# Side-chain swaps in a nanobody against AF_1994

The target was the uncharacterized protein AF_1994 from *Archaeoglobus fulgidus*.

Target sequence: SVTVGHTTVYYTNVPDAKAEVLAGYLQEEFGFTSDTDILLSMSGNEYEVRIPSSYSSPSEVEESFKVYFALLASRVSEEVFFGSPVKLVLVTHQNDELFAVKNQYSFEKAGRVFVYFKGVDREQAFNLANYLESLVGENYDWDVIFEQSEGVYHVVPFVGINDASELTPEMENSYQSMATELEDVLGGDVVVHLVNFEGYEVAAFEG

Starting nanobody, numbered sequentially along the chain: QGQLVESGGGLVQPGGSLRLSCADAGSTFSGYYMAWYRQAPGKERELVARITSGDSTNYADFVKGRFTISRDNAKSTLYLQMNSLKPEDTAMYYCARVRYSGSSFGYDYWGQGTRVTVSA

Predicted complex (target, then binder):
Amino acid sequence: SVTVGHTTVYYTNVPDAKAEVLAGYLQEEFGFTSDTDILLSMSGNEYEVRIPSSYSSPSEVEESFKVYFALLASRVSEEVFFGSPVKLVLVTHQNDELFAVKNQYSFEKAGRVFVYFKGVDREQAFNLANYLESLVGENYDWDVIFEQSEGVYHVVPFVGINDASELTPEMENSYQSMATELEDVLGGDVVVHLVNFEGYEVAAFEG
Amino acid sequence: QGQLVESGGGLVQPGGSLRLSCADAGSTFSGYYMAWYRQAPGKERELVARITSGDSTNYADFVKGRFTISRDNAKSTLYLQMNSLKPEDTAMYYCARVRYSGSSFGYDYWGQGTRVTVSA
Repeated sequence: SVTVGHTTVYYTNVPDAKAEVLAGYLQEEFGFTSDTDILLSMSGNEYEVRIPSSYSSPSEVEESFKVYFALLASRVSEEVFFGSPVKLVLVTHQNDELFAVKNQYSFEKAGRVFVYFKGVDREQAFNLANYLESLVGENYDWDVIFEQSEGVYHVVPFVGINDASELTPEMENSYQSMATELEDVLGGDVVVHLVNFEGYEVAAFEG
Repeated sequence: QGQLVESGGGLVQPGGSLRLSCADAGSTFSGYYMAWYRQAPGKERELVARITSGDSTNYADFVKGRFTISRDNAKSTLYLQMNSLKPEDTAMYYCARVRYSGSSFGYDYWGQGTRVTVSA
């Protein structure tokens, strides 16, 4: 096993160095203050990471946490395992499975702006991350999905509103301007989709 | 970057009022909710009130109309007006930036807290 802070990784069929990077990554991500045992294994080309929690049953896990956990799988894949397939499994303290996710996206960042991308070039994802960081600063936490479909770039920032009725004229103007500016940044047609933390779209803005 | 700094706590008699403040230097885009949580000794931290970037509010059942969350964007300040205080309201009160809820995990950025004591 390997320990960083309160995070101990027990591993099989995985190099020591990768287990140590995982331990450090999860310690920083979750900030565990109680000793926490992570199980790491590899089967075929897929890494499996089992992360314990205080939840007792699948129904206790909040929908917004499931959205977060799915995004985390993509970050772990890129930051720890160089883009390899990753399955994250949320478990009880008795190692009973509550739910699992696999990485769905590649990952880029600028500061704490995190861009989860599919079907676009990494350079474009990096350009998007830098653009967004220029708007909010290097210490602003922002998760953004970035995809291309049928010749259109879809930029999907997570936002702190519940539904469309909460949009202010200022928000509408700001995100409309963003959609327009992003067409120059990305070199094509853009739609910006605002989603809440449960993953539901609350508004869209065409560039 | 914003630093969350709570103030306004203190000692008050039952039935009294306090207004808690939270200085949040904020950002141009609101990618999170703001909230007040509290933690009494020996108990788990619990939500008191939450406000979205569009000023939609949500309150814990125990509030029962006694507390009001609000903010002043010009001052980058979050408030909790607490009226009709009861001894049960005695706790440390925390301001938080909230994105993803996870009762087992802390993904929110928290302030240092301000103490509220309600006693005769």

Nothing was measured in a laboratory: every structure and outcome was a computational prediction.

## Design 1

Phe29Trp with Gly31Ser, both in CDR1, was predicted to improve binding. Tryptophan occupied the same largely hydrophobic pocket as phenylalanine, formed by target Leu135, Val136, Trp142, Ser174, Tyr175 and Met178, and added a backbone hydrogen bond to Tyr175. Serine kept glycine's backbone bond to target Tyr140, while its small polar side chain added another and lay against Tyr140 and Trp142. Either swap could have supplied the gain, and both were carried forward.

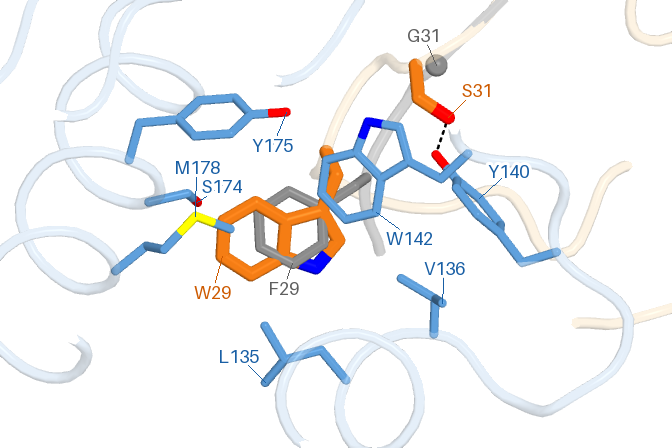
Phe29Trp and Gly31Ser near target Tyr140, Trp142 and Tyr175, with old side chains gray, new ones orange and target residues blue. The close-ups each come from a single predicted structure, whose polar contacts are dashed; some don't hold up in repeat predictions, and the text doesn't count them.

## Design 2

When Trp29Phe, Ser104Arg and Tyr107Met were modeled, the complex was about as stable as with the best design so far. Phenylalanine preserved the pocket contacts. In CDR3, arginine replaced a serine without a steady partner, reaching the target's Ser54 backbone and Tyr55 and forming a salt bridge with Glu60. Methionine lost tyrosine's contact with target Tyr68. Gains and losses may have cancelled, and the swaps were not kept.

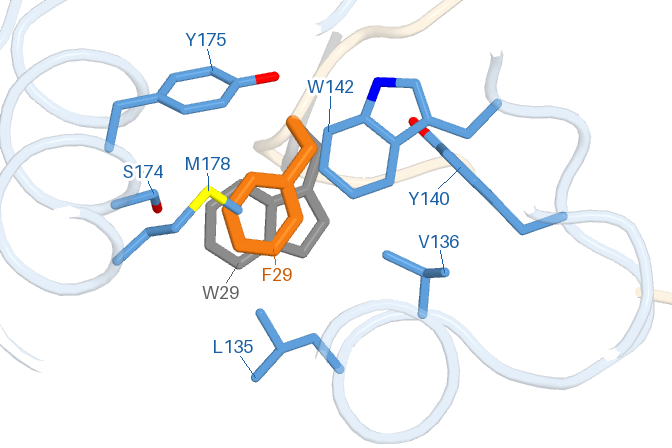
Trp29Phe among target Leu135, Val136, Trp142 and Tyr175.

## Design 3

Carrying Trp29Phe and Gly106Pro, the binder was expected to attach far less firmly. The pocket contacts persisted, but proline lost glycine's marginal contact with target Glu29 and Phe30, and the binder shifted on the target. Proline may have forbidden a CDR3 backbone shape that glycine allowed, although it was not tested alone. Both swaps were discarded.

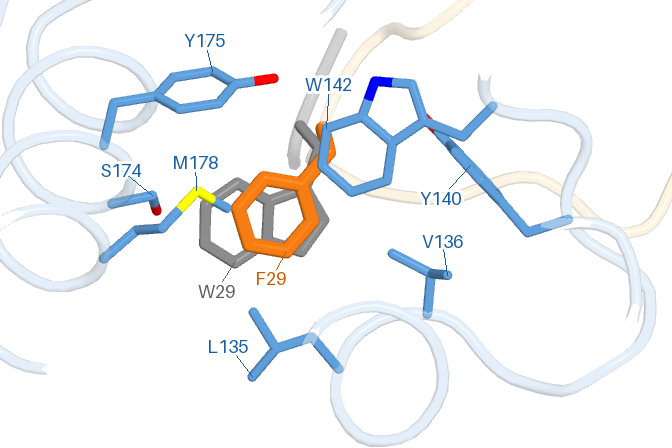
Trp29Phe beside target Trp142, Tyr175 and Met178.

## Design 4

Trp29Phe with Ser104Lys was, by prediction, probably a setback. Phenylalanine again held the pocket, while lysine lay against target Ser54 and Tyr55 and made a backbone hydrogen bond with Ser54, all of which serine had lacked. These added contacts did not explain the apparent loss, and design 1 remained the best design so far.

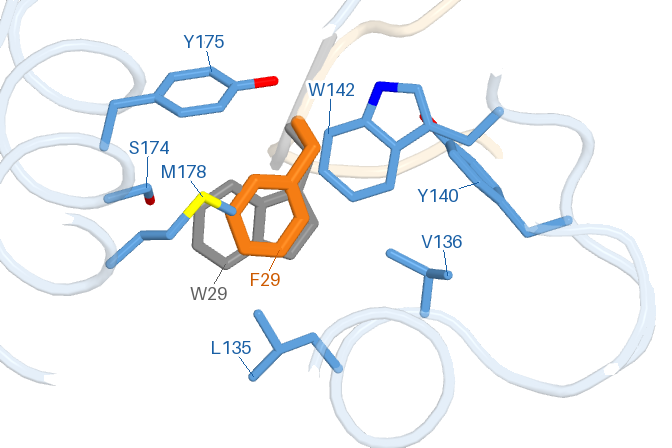
Trp29Phe with target Val136, Tyr140 and Ser174.

## Design 5

Trp29Phe with Tyr107Thr was predicted to weaken binding. Binder position 29 kept its partners, but the short threonine only grazed target Tyr68, against which the tyrosine ring had rested. That loss was an incomplete explanation, since design 2 had given up the same contact at no net cost. Neither swap was retained.

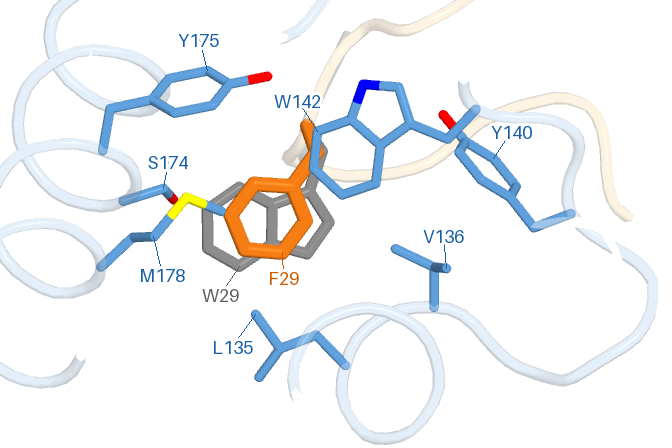
Trp29Phe near target Leu135, Trp142 and Met178.

## Design 6

When Trp29Phe and Phe105Tyr were modeled, the complex was probably destabilized. Contacts at binder position 29 were unchanged. In CDR3, Phe105 had rested on target Phe30 and Phe65. Tyrosine kept Phe30, lost Phe65, and gained target Phe32 and hydrogen bonds to the backbone of Pro52 and Ser53. Satisfying the hydroxyl may have drawn the ring away from a useful aromatic partner. The pair was set aside.

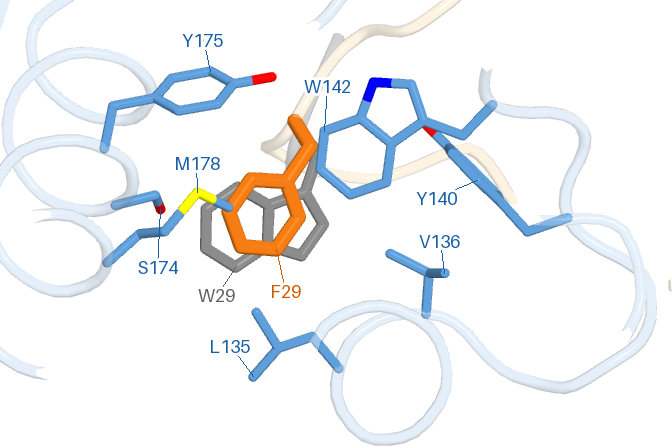
Trp29Phe alongside target Leu135, Ser174 and Tyr175.

## Design 7

Carrying Ser27Asp and Thr28Pro in CDR1, the binder was expected to attach slightly more firmly. Aspartate hydrogen-bonded to target Tyr140, which serine had simply touched. Proline also settled against Tyr140, whereas threonine had only brushed target Glu170, and binder Tyr32 gained contact with target Asp141. Proline's rigid ring may have steadied the loop, but the two effects were not separated. This became the best design so far.

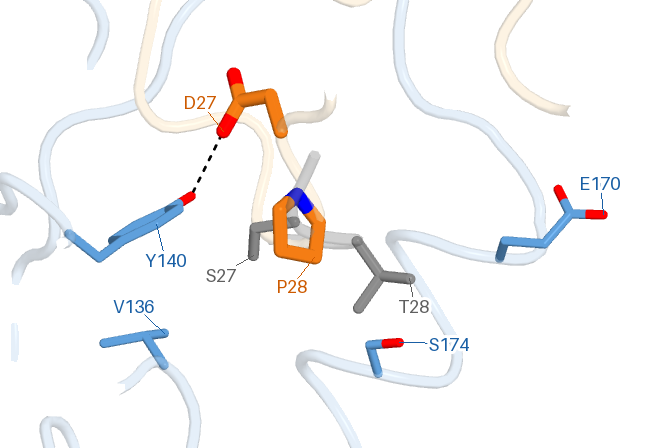
Ser27Asp and Thr28Pro with target Val136, Tyr140, Glu170 and Ser174.

## Design 8

Asp27Phe, Pro28Thr and Trp29Phe together were a predicted setback. Binder Phe27 could not replace aspartate's hydrogen bond to target Tyr140 and found no lasting partner. Threonine exchanged proline's packing on Tyr140 for a backbone bond, and binder position 29 lost its backbone bonds to target Tyr140 and Tyr175. A looser fit around Tyr140 was a plausible cause, and the swaps were dropped.

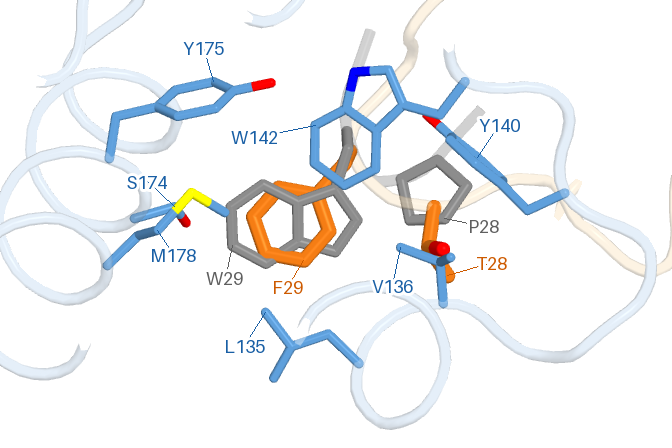
Trp29Phe and Pro28Thr near target Tyr140, Trp142 and Tyr175.

## Design 9

The combination of Trp29Phe, Val98Ile, Ser101Pro and Tyr107Thr was predicted to improve binding. Phenylalanine kept its backbone bonds but no longer packed against target Tyr140 or Met178. In CDR3, proline gave up serine's contact with target Glu62 and its side-chain bond to Ser64, kept the backbone bond to Ser64, and laid its nonpolar ring on target Phe197. Neighboring binder Tyr100 gained target Val67.

Isoleucine, like valine, scarcely reached Phe197, and binder position 107 had no steady partner before or after. The contacts made proline a candidate explanation, but no design isolated it. All four swaps were carried forward.

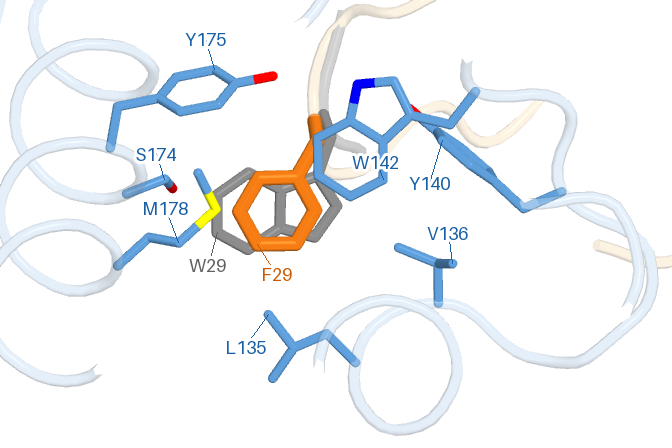
Trp29Phe among target Tyr140, Trp142, Tyr175 and Met178.

## Design 10

When Ile98Val and Ser104Arg were modeled, the complex was essentially unaffected. Valine remained at the fringe of target Phe197, and arginine lay on target Tyr55 as serine had, this time without a salt bridge. With little altered at either site, design 9 stayed the best design so far.

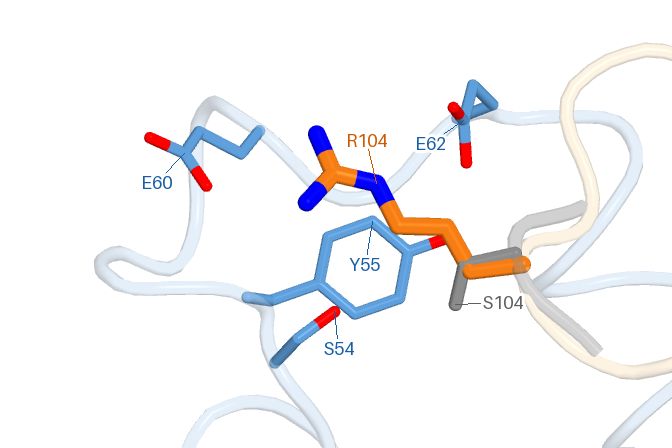
Ser104Arg near target Ser54, Tyr55, Glu60 and Glu62.

## Design 11

Carrying Gly102Ser, Ser103Gly and Ser104Arg, the binder was expected to attach about as firmly as before. Binder positions 102 and 103 had made only glancing contacts. Now Ser102 hydrogen-bonded to target Tyr55 and Glu62 and touched Phe65, while the Gly103 backbone bonded to Glu62. Arginine added a bond to target Ser54 and a salt bridge with Glu60. These polar contacts may only have repaid the cost of displacing water, and the swaps were not adopted.

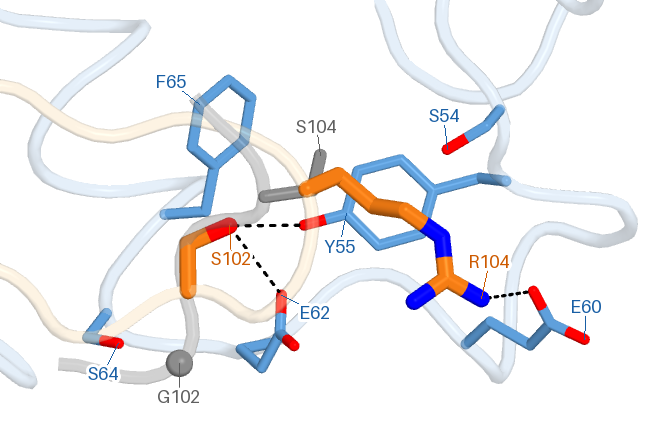
Gly102Ser and Ser104Arg with target Ser54, Tyr55, Glu60, Glu62 and Phe65.

## Design 12

Gly102Ala with Ser104Thr was a slight predicted improvement. Alanine placed a methyl group against target Phe65, a nonpolar contact that glycine had lacked, and threonine kept serine's contact with target Tyr55. Between them, binder Ser103 gained hydrogen bonds to target Glu62. The slightly bulkier pair may have filled space and restrained the loop, and both swaps were kept.

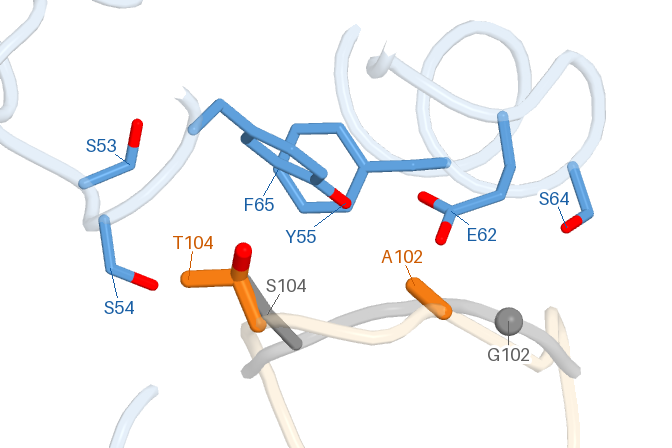
Gly102Ala and Ser104Thr beside target Tyr55, Glu62 and Phe65.

## Design 13

Phe29Ala with Tyr32Ile was predicted to weaken binding greatly. Binder Phe29 had filled the hydrophobic pocket, while Tyr32 had lain against target Tyr140 and Asp141 and hydrogen-bonded to the latter. Without these rings the binder could not be placed reliably, so no new contacts could be read. CDR1 had presumably lost an anchor, though the share of each swap was unknown. Both were rejected.

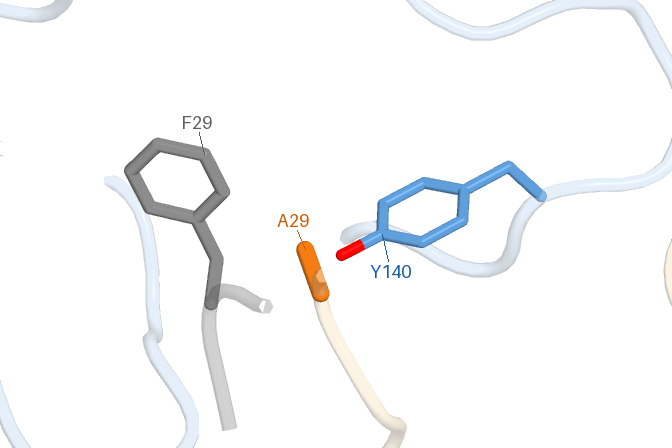
Phe29Ala with target Tyr140, the earlier binder superimposed on the new pose.

## Design 14

When Ser31Leu, Tyr100Leu and Pro101Tyr were modeled, the complex was strongly destabilized. Binder Leu31 still touched target Trp142 but lost serine's hydrogen bonds to Tyr140 and Asp141. Binder Leu100 kept much of tyrosine's packing but lost target Ser64, Leu71 and the hydrogen bond to Asp143. Binder Tyr101 met target Phe65 and Tyr68 in place of proline's partners, Ser64 and Phe197. Removing well-placed hydroxyls and freeing the loop could each have contributed, and none of the swaps was kept.

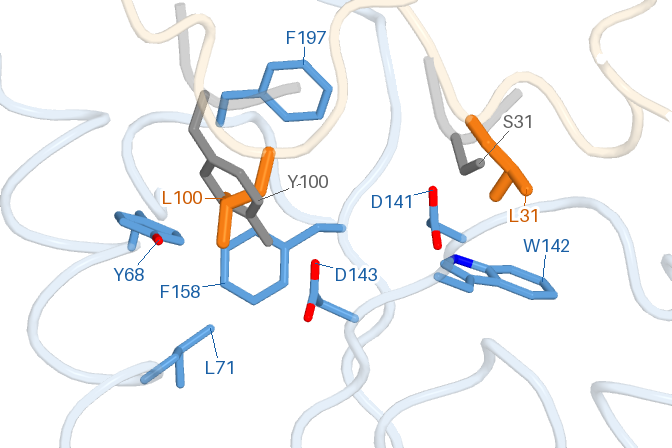
Tyr100Leu and Ser31Leu with target Tyr68, Asp141, Trp142, Asp143 and Phe197.

## What the predictions favored

Design 12 was the best overall and was predicted to bind far better than the starting nanobody. It carried Ser27Asp, Thr28Pro, Gly31Ser, Val98Ile, Ser101Pro, Gly102Ala, Ser104Thr and Tyr107Thr.

Final sequence: QGQLVESGGGLVQPGGSLRLSCADAGDPFSSYYMAWYRQAPGKERELVARITSGDSTNYADFVKGRFTISRDNAKSTLYLQMNSLKPEDTAMYYCARIRYPASTFGTDYWGQGTRVTVSA

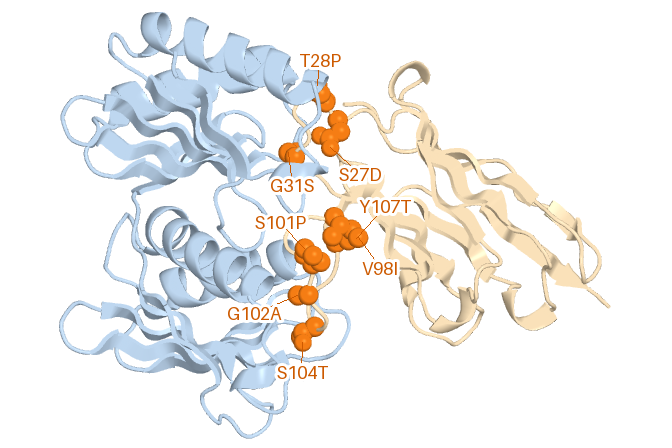
The final complex, with the target pale blue, the binder pale orange and side chains that differ from the start as orange spheres.

In CDR1, the predictions favored an aromatic residue at position 29, either phenylalanine or tryptophan, in the pocket around target Trp142 and Tyr175. Around it, binder Asp27, Pro28, a small hydroxyl-bearing Ser31 and aromatic Tyr32 gripped target Tyr140 and its neighbors. CDR2, never varied, hydrogen-bonded to target Gly160 and Glu166.

In CDR3, the favored design paired Arg99 and Tyr100 with target Asp143 and set compact, nonpolar Pro101 and Ala102 against target Phe197 and Phe65, respectively. Phenylalanine was probably preferable to tyrosine at binder position 105, among the target's aromatic rings. Position 98 tolerated valine or isoleucine, and a small hydroxyl side chain sufficed at 104, where no design with a positive charge came out ahead. Although the evidence came from combined swaps, the predictions argued most strongly against proline at 106, removing the rings at 29 and 32 together, and putting leucines at 31 and 100 alongside a bulky residue at 101.